# Designing a minibinder against an IS402-like domain protein

The target is an insertion element IS402-like domain-containing protein from Bacilli, possibly one domain of it.

Target sequence: MEIIVRKMIPMIHNYTSNISREQFELIREDLENARKRTRPRKVDLYEVFCGVLYLLTTGCQWCNLPSDFPNWKTVYAYYQIWRKVDENGISLLEKVHKKIGRNIS

Starting minibinder, 67 residues: SIMELMVMRAESIVEQLGITGPIARKVRETRRLVDLRDSMSPGERKKLDEMINDALDEAEMESMANQ

The predicted pose of the binder on its target:
């Protein structure tokens, strides 16, 4: 019941902070390329990114991240990578958010 | 903007934990400056965004140390 059903449908609820999976495809490669991996990734980066958005918009503590998101330590690790300002003065997080978030404001 | 959201989170941590001193002062300064970000030069925005990231990192470290 539980595991197979969860893999066939979205694992996280429809939080207002979420972007759509379609929007995520516009930024997927940028986010994947920010962290080098020697093994296949076990987590859905869409859910990780939505977890970051949830944290930033709600202000909740990391340990209070809703359990339907990936483990909070995983989300925090990607958040740390994505928020660093690059040599051009723009973080990856800022760049990708502008790509998809123009009509939200 | 993402930078404004990051400042808001840093402010929330400072308030929730009652943080004072250098961290709290840095967070307040980033709040004042982030509203001017769109009028800044690229070099000024880079310095501000670095300050925001540093302030937030310090606040996050304090928050996690209190687990």
């Amino acid at each position: 019941m539980e595991i197979i059903v969860r893999k066939m449908i979205p694992m996280i609820h429809n939080y207002t902070s979420n972007i759509s999976r379609e929007q995520f495809e516009l930024i997927r490669e940028d986010l994947e390329n920010a962290r080098k991996r020697t093994r296949p990734r076990k987590v859905d980066l869409y859910e990780v990114f939505c977890g970051v958005l949830y944290l930033l918009t709600t202000g909740c503590q990391w340990c209070n991240l809703p359990s339907d998101f990936p483990n909070w330590k995983t989300v925090y690790a990607y958040y740390q990578i994505w928020r660093k300002v690059d040599e051009n003065g723009i973080s990856l997080l800022e760049k990708v958010h502008k790509k998809i978030g123009r009509n939200i404001s | 903007s993402i930078m404004e959201l990051m400042v808001m989170r840093a402010e929330s941590i400072v308030e929730q934990l009652g943080i004072t001193g250098p961290i709290a002062r840095k967070v307040r300064e980033t709040r004042r400056l982030v509203d001017l970000r769109d009028s800044m030069s690229p070099g000024e925005r880079k310095k501000l965004d670095e300050m925001i990231n540093d302030a937030l990192d310090e606040a996050e470290m304090e928050s996690m140390a209190n687990q």

The target's site spans helices and loops. It includes a leucine-rich patch (Leu55, Leu56, Leu93), an aromatic cluster (Trp62, Trp72, Tyr76), the charged Arg83, and loops around Gly59 and Gly89. The binder meets it mainly with helices 1 and 3. All structures and outcomes here come from computation, not measurement.

## 1. Positions 2 and 57

The variant with threonine in place of Ile2 and glutamate in place of Asp57 is expected to bind more weakly than the starting design, our first working design. Ile2, in helix 1, nestles against target Leu56, Leu93, Glu94 and His97, while Asp57, in helix 3, forms a salt bridge with target Arg83. The variant cannot be placed reliably, perhaps because threonine offers less nonpolar surface.

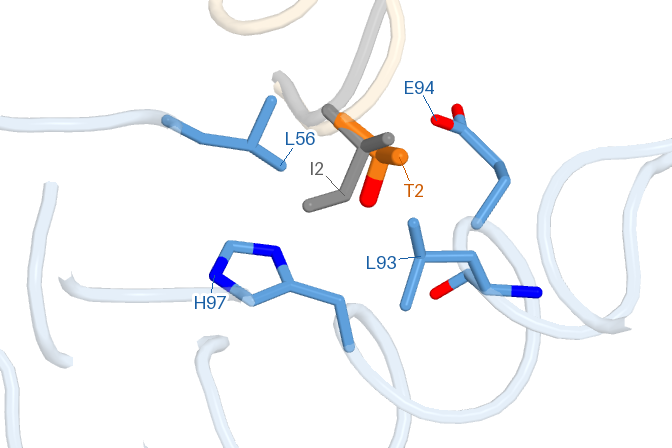
Threonine (orange) in place of Ile2 (gray), overlaid on the earlier pose, with target Leu56, Leu93, Glu94 and His97 (blue). Each close-up shows one of several predicted models, with close polar atoms joined by dashes; the text counts only contacts that most of the models share.

## 2. Positions 2 and 60

What leucine in place of Ile2 and glutamine in place of Glu60 do to predicted binding is reduce it. Glu60 hydrogen-bonds to target Trp62 in the working design. Although both substitutions are conservative, no dependable binding arrangement emerges, and either could be responsible.

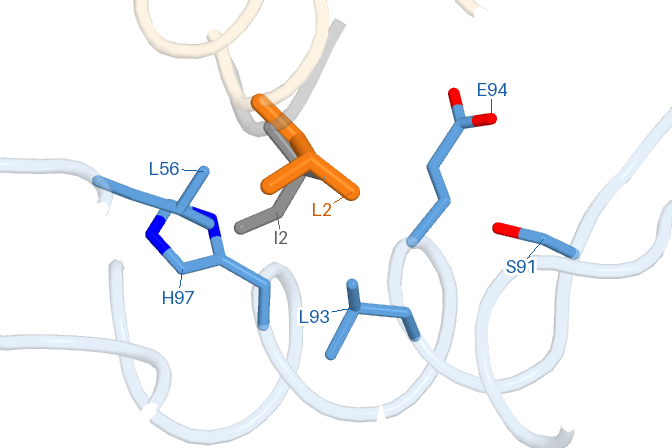
Leucine in place of Ile2, with target Leu56, Leu93 and His97.

## 3. Positions 2, 37 and 57

By the model's reckoning, leucine in place of Ile2, lysine in place of Arg37 and asparagine in place of Asp57 make a weaker binder. Arg37, in a binder loop, normally pairs with target Glu94. The new contacts are uncertain, but neutral asparagine cannot keep the salt bridge to target Arg83.

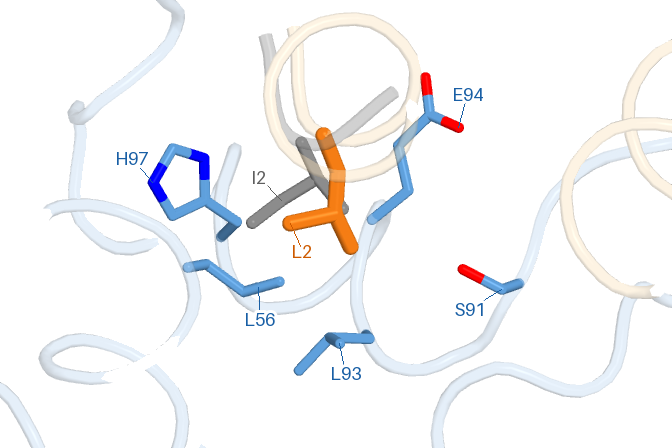
Leucine in place of Ile2, with target Leu56, Leu93 and Glu94.

## 4. Positions 49 and 56

With glycine in place of Asp49 and proline in place of binder Leu56, the modelled interaction is weakened. Both original residues only graze the target. Glycine and proline tend to destabilize helices, so damage to helix 3 may explain why no convincing complex forms.

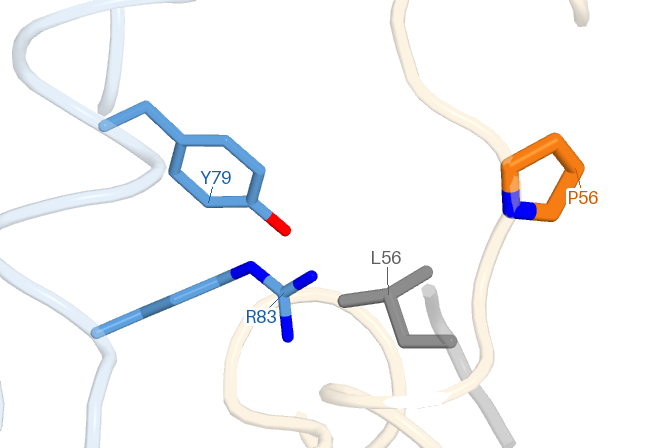
Proline in place of binder Leu56, overlaid on the earlier pose, with target Tyr79 and Arg83.

## 5. Positions 5, 12 and 57

Lysine in place of Leu5, asparagine in place of Ser12 and alanine in place of Asp57 are expected to weaken binding. Leu5 rests on target Leu56, while Ser12 only brushes target Gly59. The variant's placement is unclear, but adding charge beside a leucine and removing a salt bridge are both plausible costs.

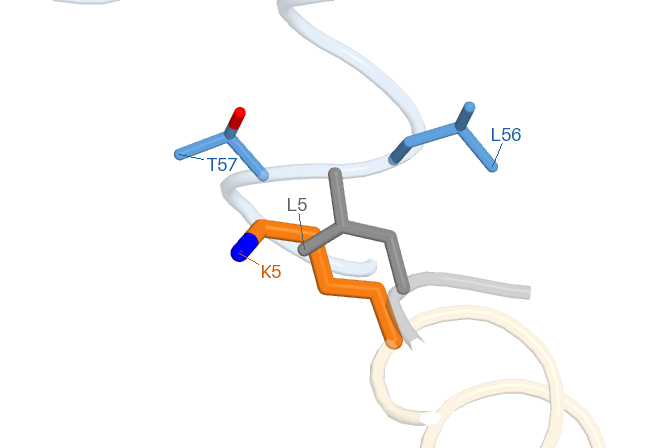
Lysine in place of Leu5, with target Leu56 and Thr57.

## 6. Positions 2, 53 and 57

The computed effect of leucine in place of Ile2, glutamine in place of Asn53 and tryptophan in place of Asp57 is to reduce binding. Asn53 hydrogen-bonds to both backbone and side chain of target Arg83. Changing two of that arginine's partners may be why no reliable fit appears.

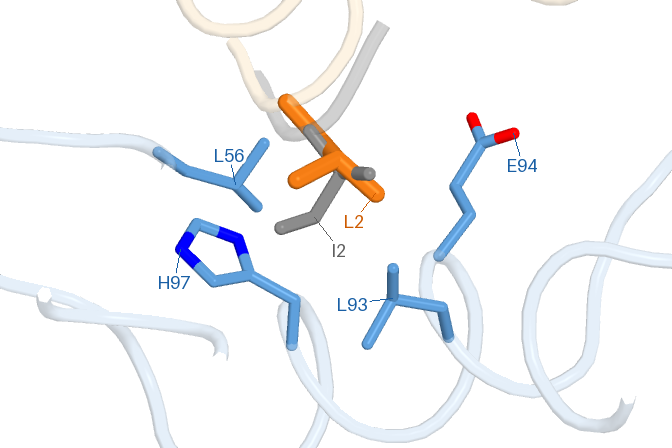
Leucine in place of Ile2, with target Leu56, Leu93, Glu94 and His97.

## 7. Positions 9 and 49

By the model's reckoning, lysine in place of Arg9 and glutamate in place of Asp49 give a weaker binder. Arg9 lies against target Leu55 and Leu56 and hydrogen-bonds to the backbone of target Cys60. Lysine lacks arginine's flat end group and may pack less well, though the new geometry is unresolved.

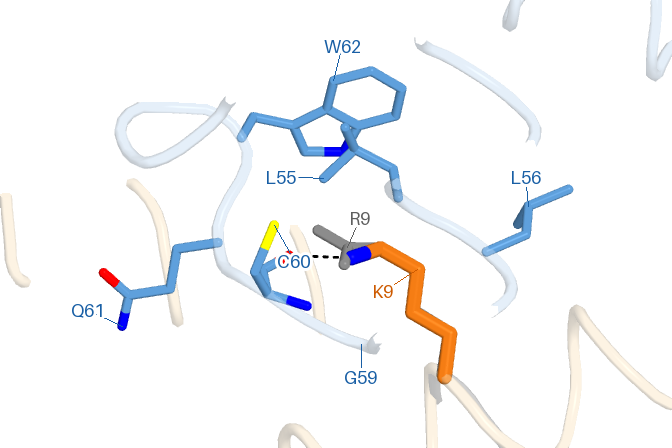
Lysine in place of Arg9, with target Leu55, Leu56 and Cys60.

## 8. Positions 9 and 64

With tyrosine in place of Arg9 and leucine in place of Met64, the predicted interaction is roughly preserved. Tyr9 keeps both leucine contacts, adds target Gly59 and hydrogen-bonds to target Trp62. Met64 touches the target's whole aromatic cluster, whereas Leu64 reaches only its Tyr76. Gains and losses may cancel, and neither substitution is kept.

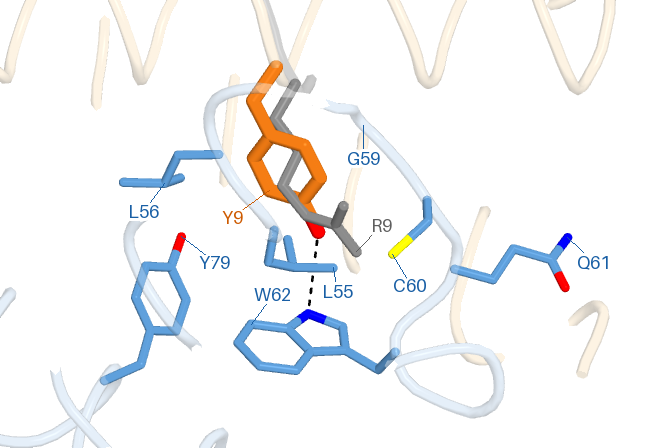
Tyrosine in place of Arg9, with target Leu55, Leu56, Gly59 and Trp62.

## 9. Positions 2, 5 and 53

Lysines in place of Ile2 and Leu5, with alanine in place of Asn53, are expected to give weaker binding. The binder finds no trustworthy position. The lysines probably suit the leucine patch poorly, and alanine cannot make Asn53's side-chain hydrogen bonds.

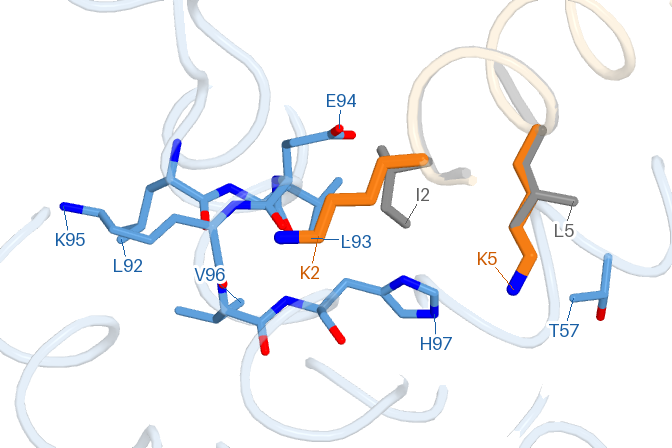
Lysines in place of Ile2 and Leu5, overlaid on the earlier pose, with target Thr57, Leu93, Glu94 and His97.

## 10. Positions 3, 5 and 57

What arginine in place of Met3, tryptophan in place of Leu5 and glutamate in place of Asp57 do to predicted binding is reduce it. Met3 originally leans on target Glu94. With no dependable structure, crowding by tryptophan or a misaligned salt bridge from the longer glutamate remain only possibilities.

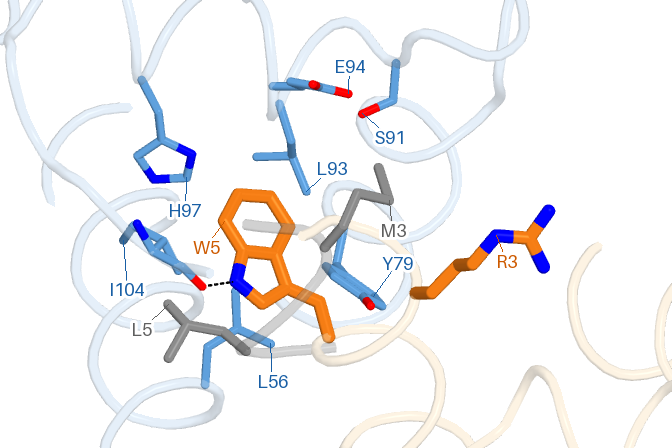
Tryptophan in place of Leu5 and arginine in place of Met3, with target Leu56, Leu93 and Glu94.

## 11. Positions 3 and 49

By the model's reckoning, arginine in place of Met3 and tyrosine in place of Asp49 make about as good a binder as the working design. Despite their opposite charges, Arg3 scarcely meets target Glu94. Tyr49 settles against target Gly89, possibly compensating. Neither substitution is carried forward.

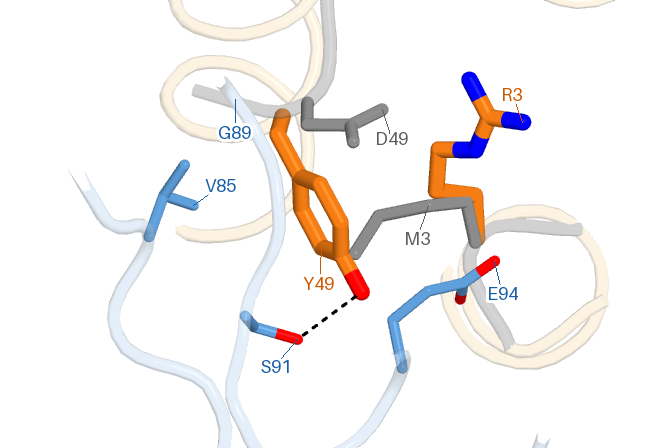
Arginine in place of Met3 and tyrosine in place of Asp49, with target Val85, Gly89 and Glu94.

## 12. Positions 2, 49 and 64

With methionine in place of Ile2, serine in place of Asp49 and phenylalanine in place of Met64, the modelled interaction is greatly strengthened. Met2 keeps isoleucine's partners, and Ser49 gains a hydrogen bond to the backbone of target Gly89. Phe64 still touches the whole aromatic cluster, where a rigid ring may fit better than methionine. Binder Arg9 also gains a hydrogen bond to the backbone of target Gly59. The credit cannot be divided, and all three substitutions enter the working design.

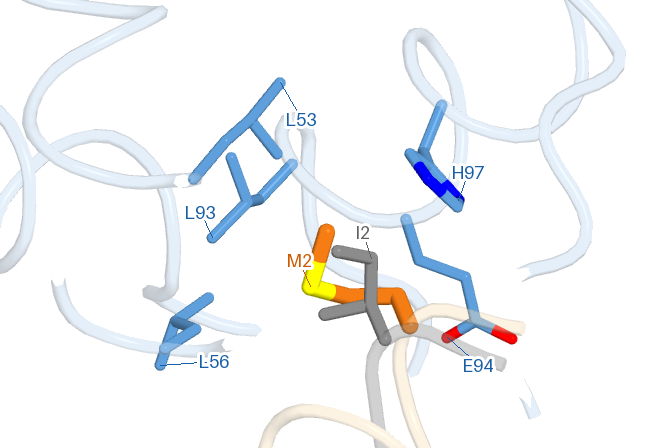
Methionine in place of Ile2, with target Leu56, Leu93, Glu94 and His97.

## 13. Positions 9 and 17

The variant with histidine in place of Arg9 and glutamate in place of Leu17 is expected to bind more strongly than the working design. His9 keeps the leucine packing but loses arginine's hydrogen bonds to the target backbone. Glu17 hydrogen-bonds to target Gln61, where leucine had no lasting contact. Binder Glu60 trades target Trp62 for Tyr76 and Arg83, while binder Lys46 and Asn53 lose hydrogen bonds. The gains apparently outweigh the losses, and both substitutions are kept.

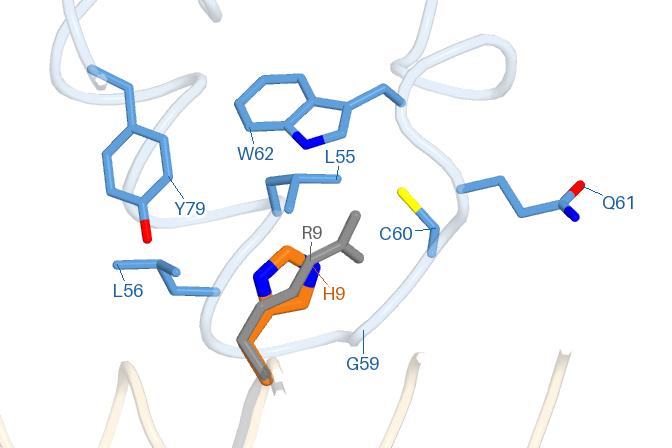
Histidine in place of Arg9, with target Leu55, Leu56, Gly59 and Cys60.

## 14. Positions 56 and 64

The computed effect of methionine in place of binder Leu56 and asparagine in place of Phe64 is to reduce binding sharply. Position 56 shifts from target Arg83 to Tyr79, and binder Glu60 loses its salt bridge. Small, polar Asn64 lets go of the aromatic cluster, a likely cost that this pair cannot isolate.

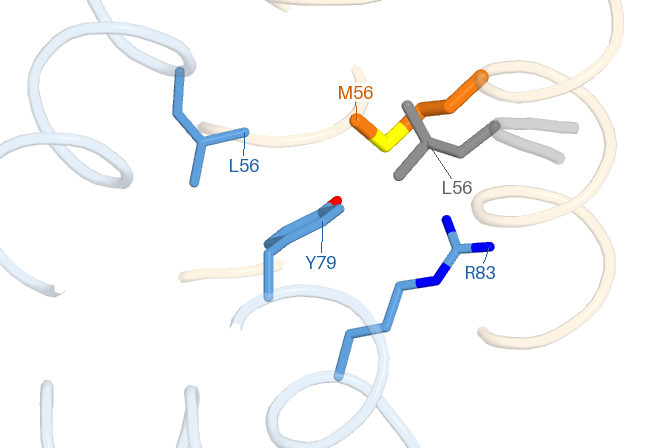
Methionine in place of binder Leu56, with target Leu56, Tyr79 and Arg83.

## 15. Positions 6, 16 and 60

By the model's reckoning, tyrosine in place of Met6, tryptophan in place of Gln16 and valine in place of Glu60 make a far weaker binder. Met6 and Glu60 both engage target Arg83, and Gln16 hydrogen-bonds to the backbone of target Gly59. Added bulk and lost polar contacts could each explain why no credible complex appears.

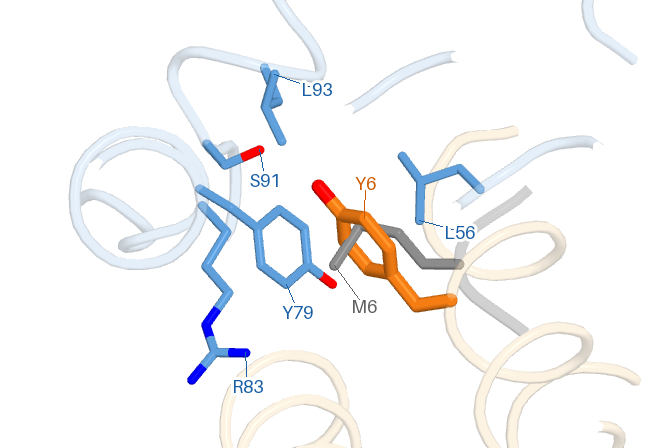
Tyrosine in place of Met6, with target Leu56, Tyr79 and Arg83.

## 16. Positions 8 and 54

With serine in place of Met8 and alanine in place of Asp54, the predicted interaction is strengthened. Neither position, in helices 1 and 3 respectively, touches the target consistently before or after, so contacts do not explain the gain. Both substitutions are kept.

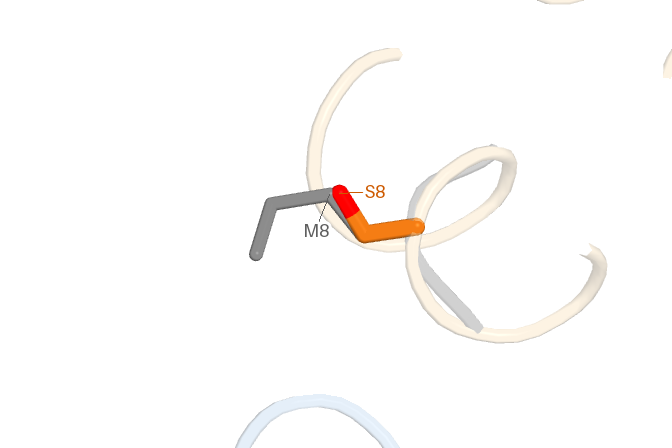
Serine in place of Met8, with no target residue near enough to draw.

## What this target wants

Variant 16 is the best design, predicted to bind far better than the start. It combines the substitutions of variants 12, 13 and 16.

Final sequence: SMMELMVSHAESIVEQEGITGPIARKVRETRRLVDLRDSMSPGERKKLSEMINAALDEAEMESFANQ

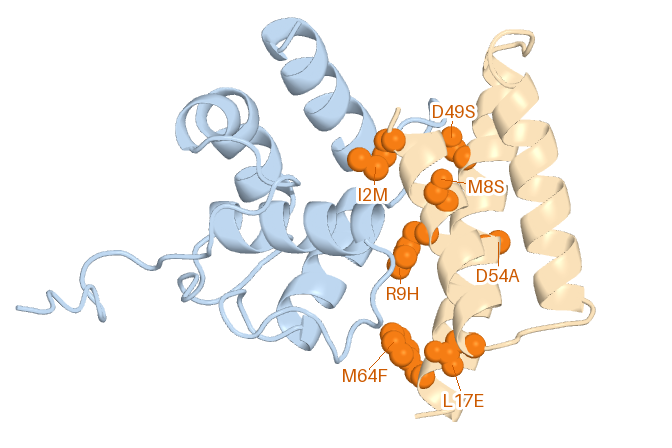
The final complex, with the target pale blue, the binder pale orange and side chains changed from the start as orange spheres.

Because substitutions always come in groups, individual preferences are inferred. On helix 1, the predictions favor methionine at 2 and a flat side chain such as histidine at 9 against the leucine patch, with Gln16 and Glu17 hydrogen-bonding to target Gly59 and Gln61. On helix 3, they favor phenylalanine at 64 against the aromatic cluster, and Lys46 and a small hydrogen-bonding serine at 49 beside target Gly89. Target Arg83 is best surrounded by the binder's nonpolar Met6 and Leu56, polar Asn53, and acidic Asp57 and Glu60.

The predictions disfavor designs with leucine, threonine or lysine at 2, lysine or tryptophan at 5, a small polar residue at 64, helix breakers in helix 3, or replacements for the partners of target Arg83.